How does a small protein grip a surface where oily side chains lie among charges, hydroxyls and exposed backbone? It has to cover the nonpolar parts without burying polar groups that have no partner. That is the problem posed by this site on the nucleoside triphosphate pyrophosphatase of Candidatus Gottesmanbacteria, whose helices and loops face the four strands of a 65-residue minibinder. All structures and binding changes here are computed predictions, not laboratory observations.

Target sequence: MIKVILASASLGRKKMLSYLNVPFNIISSTVEEEKIIGKDPLDTLTLRARLKAENVSDRLARAALTKGSVTSYLILSADSGAILDRQLIGKPKDRSDAVKILTQLSGCTHLFATAVYIIKIDINKSISKEVIQEGFAESLVTFRKLSRQDISSYLSLTDYTRYAGSYALVSAQDFITNIKGSTSNVIGLPLEIIIPIFKKYNFFKPKSTKSQ

Starting binder: LRKSDFEITRRHRVRDPDGEPMDIYEATIELRRDDGHTYLYHYWAFYDDEGRFIAFMILVVLLDR

Folding the sequences together gives this model.
Amino acid sequence: MIKVILASASLGRKKMLSYLNVPFNIISSTVEEEKIIGKDPLDTLTLRARLKAENVSDRLARAALTKGSVTSYLILSADSGAILDRQLIGKPKDRSDAVKILTQLSGCTHLFATAVYIIKIDINKSISKEVIQEGFAESLVTFRKLSRQDISSYLSLTDYTRYAGSYALVSAQDFITNIKGSTSNVIGLPLEIIIPIFKKYNFFKPKSTKSQ
Amino acid sequence: LRKSDFEITRRHRVRDPDGEPMDIYEATIELRRDDGHTYLYHYWAFYDDEGRFIAFMILVVLLDR
Repeated sequence: MIKVILASASLGRKKMLSYLNVPFNIISSTVEEEKIIGKDPLDTLTLRARLKAENVSDRLARAALTKGSVTSYLILSADSGAILDRQLIGKPKDRSDAVKILTQLSGCTHLFATAVYIIKIDINKSISKEVIQEGFAESLVTFRKLSRQDISSYLSLTDYTRYAGSYALVSAQDFITNIKGSTSNVIGLPLEIIIPIFKKYNFFKPKSTKSQ
Repeated sequence: LRKSDFEITRRHRVRDPDGEPMDIYEATIELRRDDGHTYLYHYWAFYDDEGRFIAFMILVVLLDR
């Protein structure tokens, strides 16, 4: 039996994954993501997702070997960012930074990308490690022009430091005039990547267990 | 709230990691509930190249309005 691990502290990713009726646990990485810079924005996201997945996989493998456990894990990590003018826009540092970011995005179309990295590890006296997925999804997100009051009101109602680009899709519906591509990607967990992999592992043993 | 209560507002085709086509159908509805709060319901349905159902998901978010 393969145990699913979400290597992310993101509430949005946790929520998305929880609605798939697939059991999983969360183990956050200890990687200092902001210090990891790749060759370009997409490479940066991919590298961050990879290092987070590797950090969690190494810790799980070490713990399982120490206990003499026989187990398998599928470790899923992701990293997201808004990209405008070829620059990666991550999470804001503070409110002033969030205002600057939303001002930049105002009236523009930006790229929103999420890198996904998935490692399978099998532990039986030794460790077997396989990269199942290294990829990303991209969406084009268009904002209407935002007034100072629009930005101020949004930031007062939103836990903005948690979100790449200073916004969450579901709370920023009023800002967004168009999305080309996956909306689950803009939330931070591209289901077009995740669902086919979960289907391959037969995780969708379907039974509706949650009320609607 | 049921799957049939949603209107499809977005459809797009993607390729899975093996390069096989997949159709994604999405729908969104905002509902004011009896508790006085407004909720966003976001639905996804996934179908393979042969039109077979793979999975669906409904996300429910309080909009705090």

Each variant is made from the template, the best design so far, and compared with it. Substitutions always refer to the binder.

Problem: Does I54R disrupt the binder's association with the target?

Solution: Yes, association is predicted to suffer. Ile54, on binder strand 4, rests against target Lys199. Arginine would bring one positive charge beside another, a plausible cause, although the variant yields no reliable bound structure to inspect.

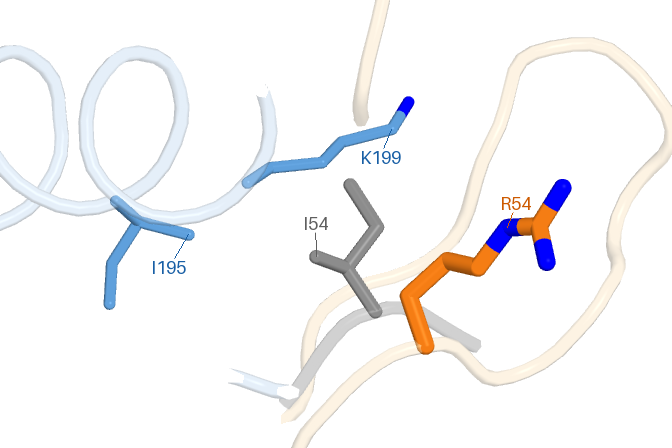
I54R beside target Ile195 and Lys199, with the old side chain gray, the new one orange and target residues blue. Each close-up shows one of several predicted models, with close polar atoms joined by dashes; only those that persist from model to model count as bonds in the text.

Problem: Is P17I something I'd regret ordering, binding-wise?

Solution: Not really; predicted binding is about the same. The binder's loop residue Pro17 touches target Gln133, Pro196 and Ile197, whereas isoleucine meets target Lys200. Binder Arg10 also gains a hydrogen bond to the backbone of target Gly181. The exchange appears even, and the template stays.

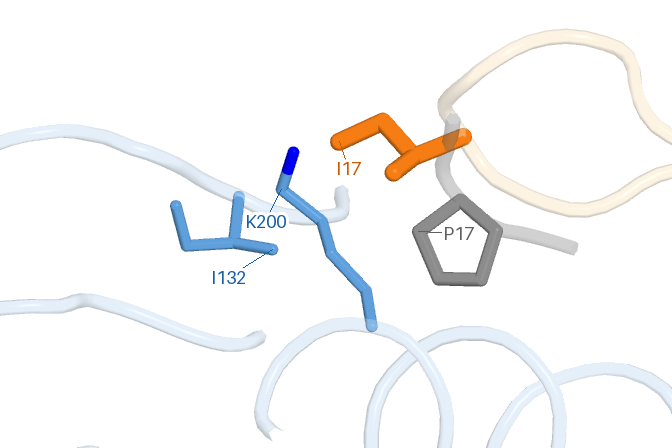
P17I near target Ile132 and Lys200, with the old binder laid onto the new pose.

Problem: What does M22A/I24V do to the strength of the complex?

Solution: It weakens it, by prediction. On binder strand 2, Met22 covers target Pro196 and Ile24 lies against target Glu192. Both replacements are shorter and may no longer reach that helix, but their effects cannot be separated.

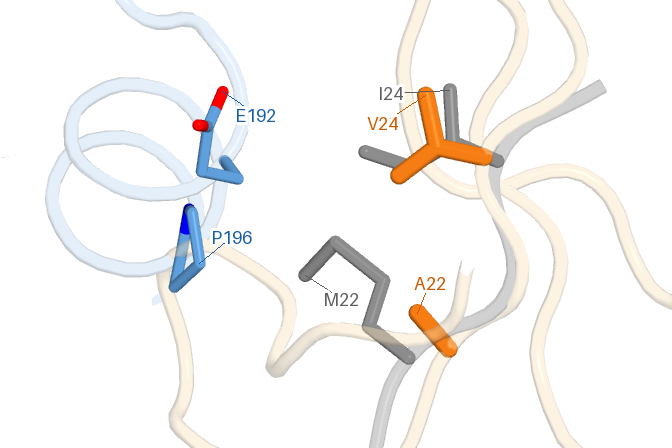
M22A/I24V laid onto the earlier design's pose, with target Glu192 and Pro196.

Problem: Suppose someone swapped in D16E/V60L. Would that be an upgrade for binding?

Solution: No, a predicted downgrade. Binder Asp16, on strand 1, touches target Pro196, while the backbone of binder Val60, on strand 4, hydrogen-bonds to target Lys15. Both substitutions preserve chemical character and add a carbon; these contacts do not explain the loss.

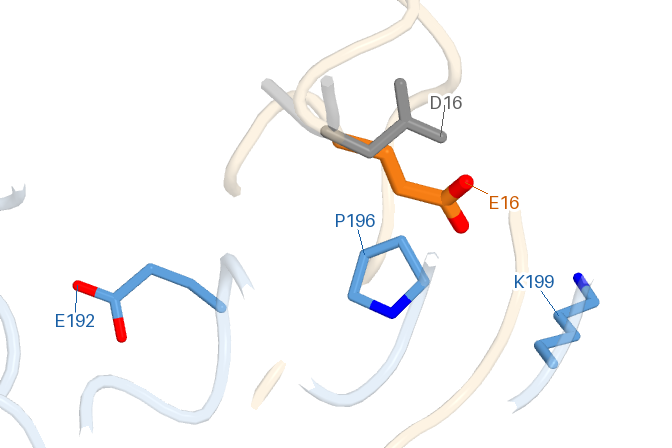
D16E with target Glu192, Pro196 and Lys199.

Problem: What is the call on D18P/L59V: keep, cut, or indifferent?

Solution: Cut; computed binding worsens. The binder's loop residue Asp18 forms a salt bridge with target Lys200, which proline cannot make. Binder Leu59 leans on target Lys15 and Tyr19 from strand 4, and valine has less reach. Either change could be responsible.

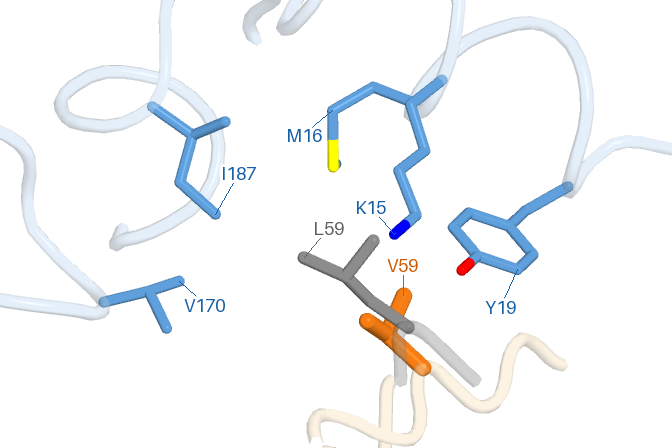
L59V with target Lys15, Met16, Tyr19, Val170 and Ile187.

Problem: Would the binder bind better or worse after M22Y/V60L?

Solution: Worse, according to the prediction. A rigid tyrosine ring may fit against target Pro196 less easily than flexible methionine. However, V60L has now appeared in two weaker variants, so the tyrosine cannot be singled out.

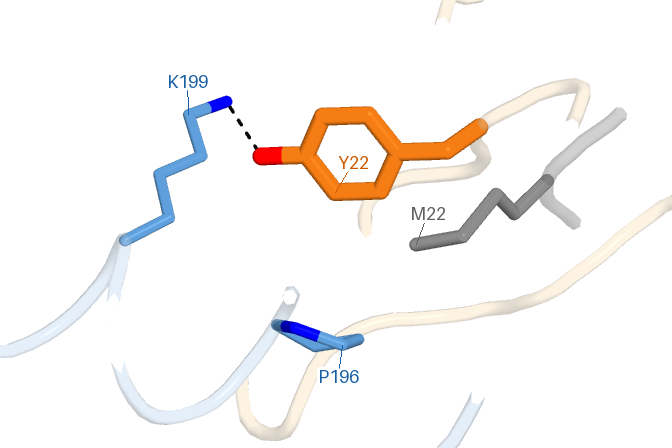
M22Y with target Pro196 and Lys199.

Problem: Does W44F disrupt association with the target?

Solution: Yes, modelled association is disrupted. Trp44, on binder strand 3, nestles among target Met16, Ser184, Ile187 and Leu191 and hydrogen-bonds to target Thr183. Phenylalanine is smaller and has no side-chain donor, which suggests that an aromatic ring alone is not enough here.

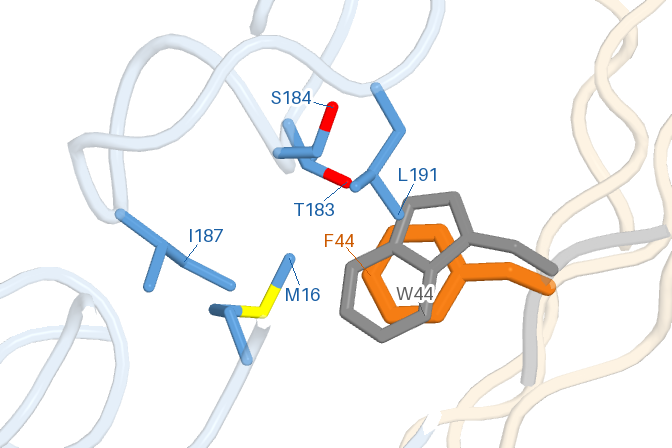
W44F among target Met16, Thr183, Ser184, Ile187 and Leu191.

Problem: Would I regret ordering W44Y/V60I/V61M?

Solution: Probably; binding is expected to get worse. Tyrosine can donate a hydrogen bond but lacks tryptophan's broad shape. The other substitutions confound the comparison, including replacement of binder Val61, which touches target Val170 from strand 4. The starting design remains the template.

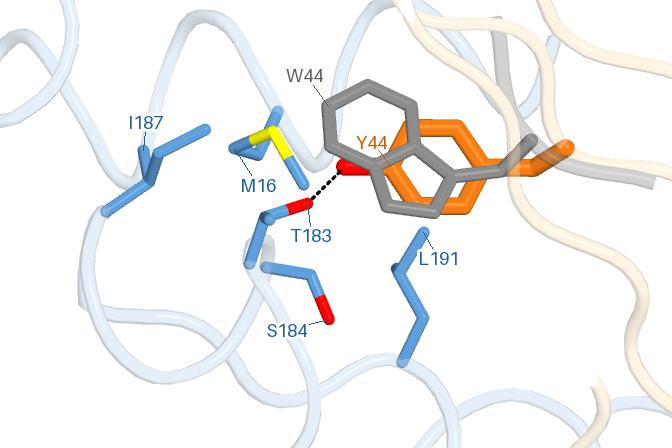
W44Y among target Met16, Thr183, Ser184, Ile187 and Leu191.

Problem: What does V60P do to the strength of the complex?

Solution: It strengthens the predicted complex, and Pro60 enters the template. The backbone hydrogen bond to target Lys15 disappears, and proline makes no lasting contact of its own. Instead the binder shifts: its His42 trades target Thr183 for a hydrogen bond to target Gln173, its Leu63 also reaches that glutamine, its Arg10 meets target Gly181, and its Trp44 leaves target Met16. Proline restricts the backbone, so the benefit may come indirectly from this new seating.

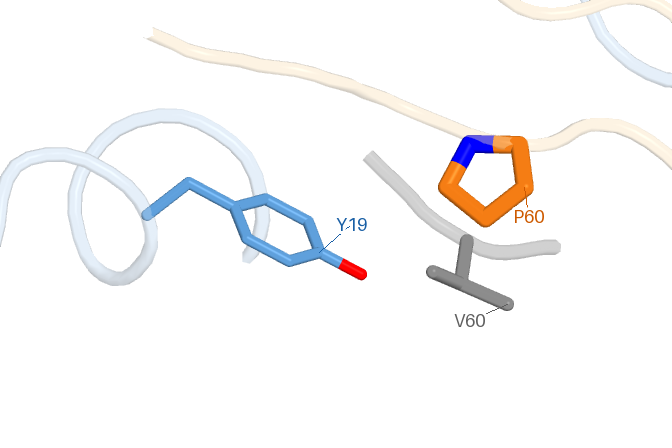
V60P with target Tyr19.

Problem: Suppose someone swapped in I8W/E26Y/W44S. Would that be an upgrade?

Solution: No, a large predicted downgrade. Binder Glu26, on strand 2, hydrogen-bonds to both the backbone and side chain of target Thr183, an arrangement tyrosine is unlikely to copy. Serine at binder position 44 probably leaves target Ile187 and Leu191 uncovered. Binder Ile8, on strand 1, has no persistent target contact to lose.

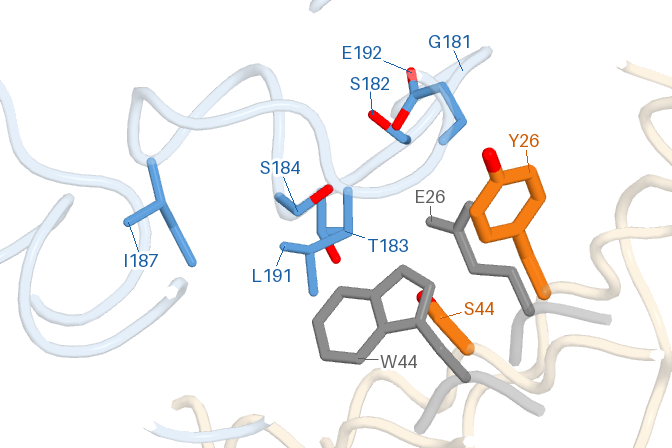
E26Y/W44S with target Gly181 through Ser184, Ile187, Leu191 and Glu192.

Problem: Keep, cut, or indifferent on W44D/F46Y?

Solution: Cut; predicted binding falls steeply. Binder Phe46 sits beside Trp44 on strand 3 and contacts target Leu191 and Ile195. A carboxylate and a hydroxyl would likely pay for shedding water against this nonpolar patch, on top of the loss of the tryptophan ring.

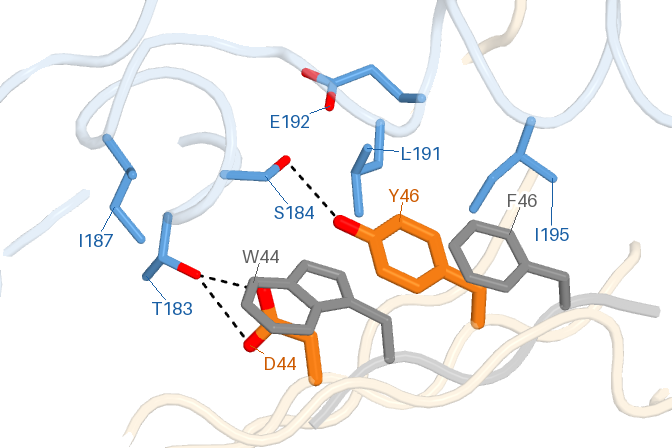
W44D/F46Y with target Thr183, Ser184, Ile187, Leu191, Glu192 and Ile195.

Problem: Would the binder bind better or worse after I54L?

Solution: Far better, by prediction, and Leu54 is carried forward. Isoleucine touches target Lys199 and Phe204 in the template; leucine here retains only the lysine, while binder Arg65 gains a hydrogen bond to the backbone of target Ser171. Moving the side chain's branch point may ease the fit, but the contacts do not account for so large a gain.

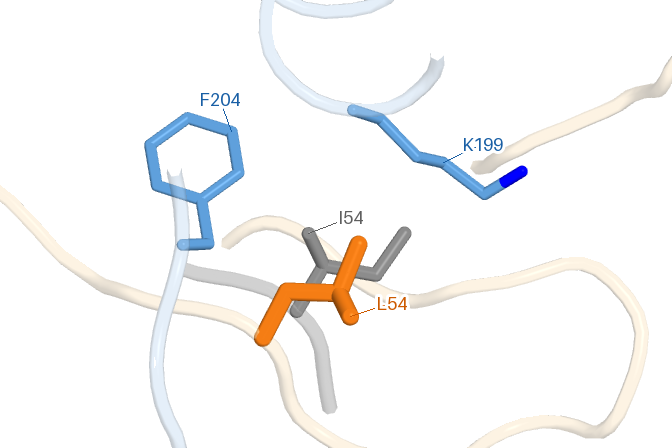
I54L with target Lys199 and Phe204.

Problem: Does M22I/F46Y/E50D disrupt association?

Solution: Yes, predicted association is severely disrupted. Binder Met22 now spans target Ile195, Pro196 and Lys199, which branched isoleucine may not manage. F46Y again adds a hydroxyl to oily surroundings, here target Leu20, Leu191 and Ile195, though it is not tested alone. The binder's loop residue Glu50 has no stable partner on the target.

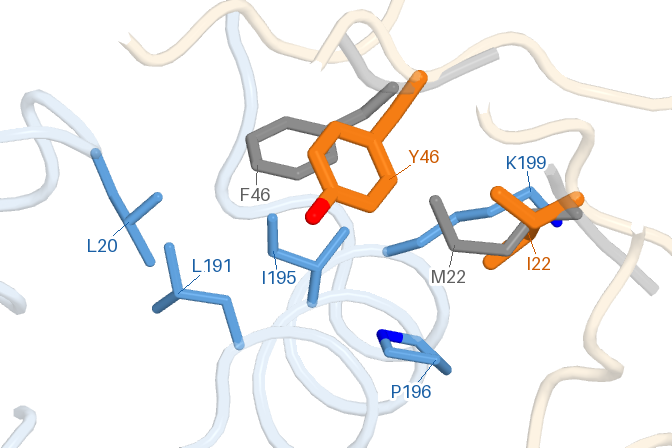
M22I/F46Y with target Leu20, Leu191, Ile195, Pro196 and Lys199.

Problem: Is R15D/I24Q an order I'd regret?

Solution: Probably; computed binding gets much worse. Binder Arg15, on strand 1, only grazes target Pro196, but aspartate reverses its charge beside the binder's acidic Asp16. Glutamine makes position 24 polar where isoleucine rests on target Glu192. Charge repulsion, poorer packing or both may contribute.

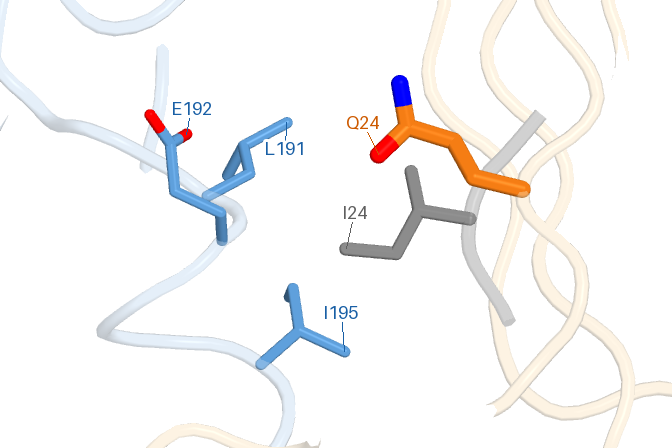
I24Q laid onto the earlier design's pose, with target Leu191, Glu192 and Ile195.

Problem: What does H42Y/A55G/F56H do to the strength of the complex?

Solution: It strengthens the modelled complex, and all three join the template. On binder strand 3, Tyr42 keeps the hydrogen bond to target Gln173 and adds packing against target Thr183. On strand 4, Gly55 gives up alanine's contact with target Phe204, while His56 hydrogen-bonds to target Lys207 where phenylalanine merely brushed target Tyr19. Binder Asp16 also gains a salt bridge to target Lys199, though binder Arg65 loses its hydrogen bond. The new contacts may outweigh the losses, but no single substitution can take the credit.

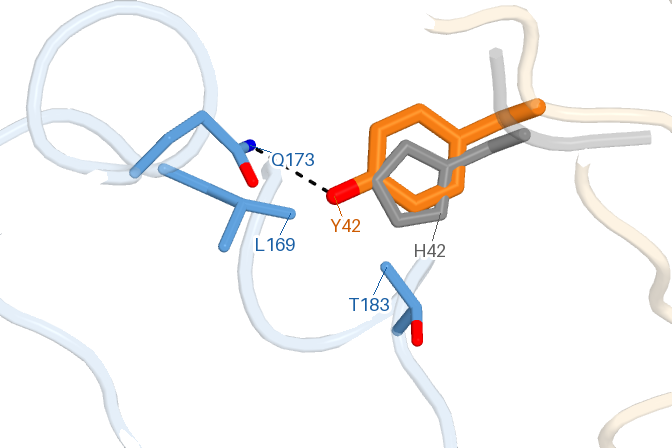
H42Y with target Leu169, Gln173 and Thr183.

Problem: Would swapping in R10F/M57W be an upgrade for binding?

Solution: No, the prediction is a downgrade. Binder Arg10, on strand 1, hydrogen-bonds to target Thr183 and the backbone of target Ile179 and Gly181; phenylalanine keeps only the packing against that glycine. Binder Met57, on strand 4, touches target Met16, Tyr19, Leu20 and Leu191, but tryptophan misses both leucines. Larger rings seem a poor trade for these donors and this flexibility.

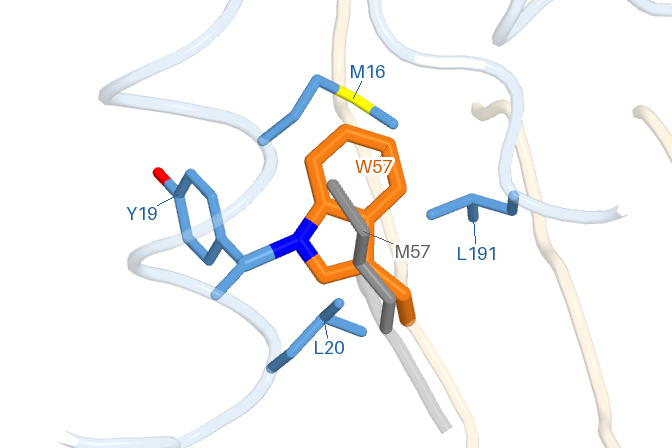
M57W with target Met16, Tyr19, Leu20 and Leu191.

Problem: What is the call on H12F/E26Q: keep, cut, or indifferent?

Solution: Keep; predicted binding improves. On binder strand 1, Phe12 touches target Ser182 and Glu192, as histidine does. Binder Gln26 retains the hydrogen bond to target Thr183, adds others to the backbone of target Gly181 and Thr183, and lies against target Ser182 and Thr183. An amide can donate as well as accept, which plausibly suits exposed backbone, although the two substitutions are not tested apart.

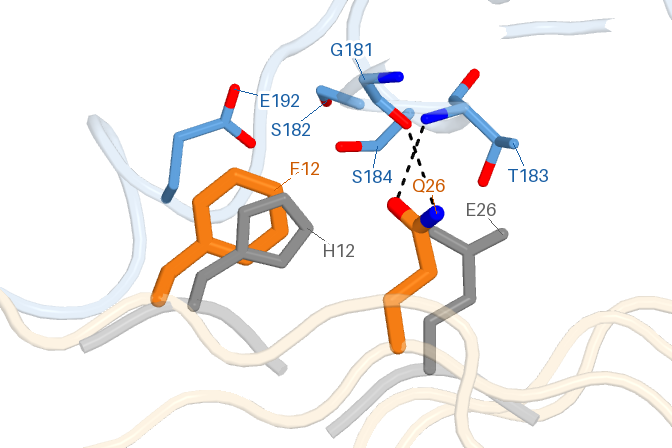
H12F/E26Q with target Gly181 through Ser184 and Glu192.

The best design carries H12F/E26Q/H42Y/I54L/A55G/F56H/V60P. It is predicted to bind far better than the start, with a confidently modelled interface.

Final binder: LRKSDFEITRRFRVRDPDGEPMDIYQATIELRRDDGHTYLYYYWAFYDDEGRFLGHMILPVLLDR

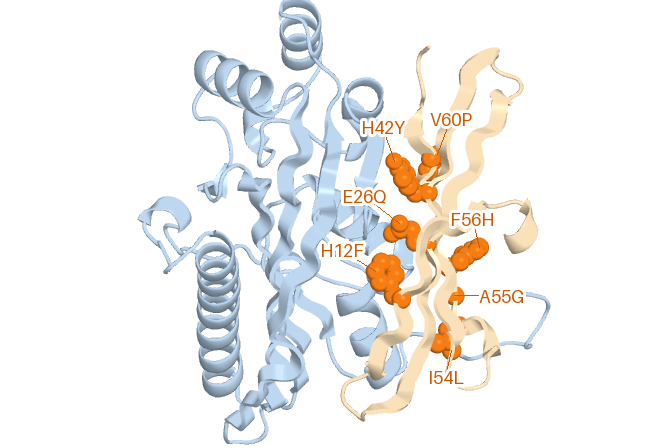
The final complex, with the target pale blue, the binder pale orange and side chains that differ from the start as orange spheres.

The predictions favor a nonpolar center over the target's helices: binder Trp44 against target Leu191, binder Phe46 against target Leu20, Ile195 and Phe204, and flexible methionines at binder positions 22 and 57, supported by Ile24. At binder position 54 they prefer leucine, and at 60 proline, apparently for its effect on how the binder sits.

Around that center, the favored designs match polar groups to partners: binder Gln26 to the target backbone at Gly181 and Thr183, binder Tyr42 to target Gln173, and binder Asp16 and Asp18 to target Lys199 and Lys200. The clearest things to avoid are shrinking binder Trp44 and placing arginine at position 54. Combined substitutions also argue, less directly, against adding polarity at binder positions 24 and 46 or shortening the side chains that reach the target's helices.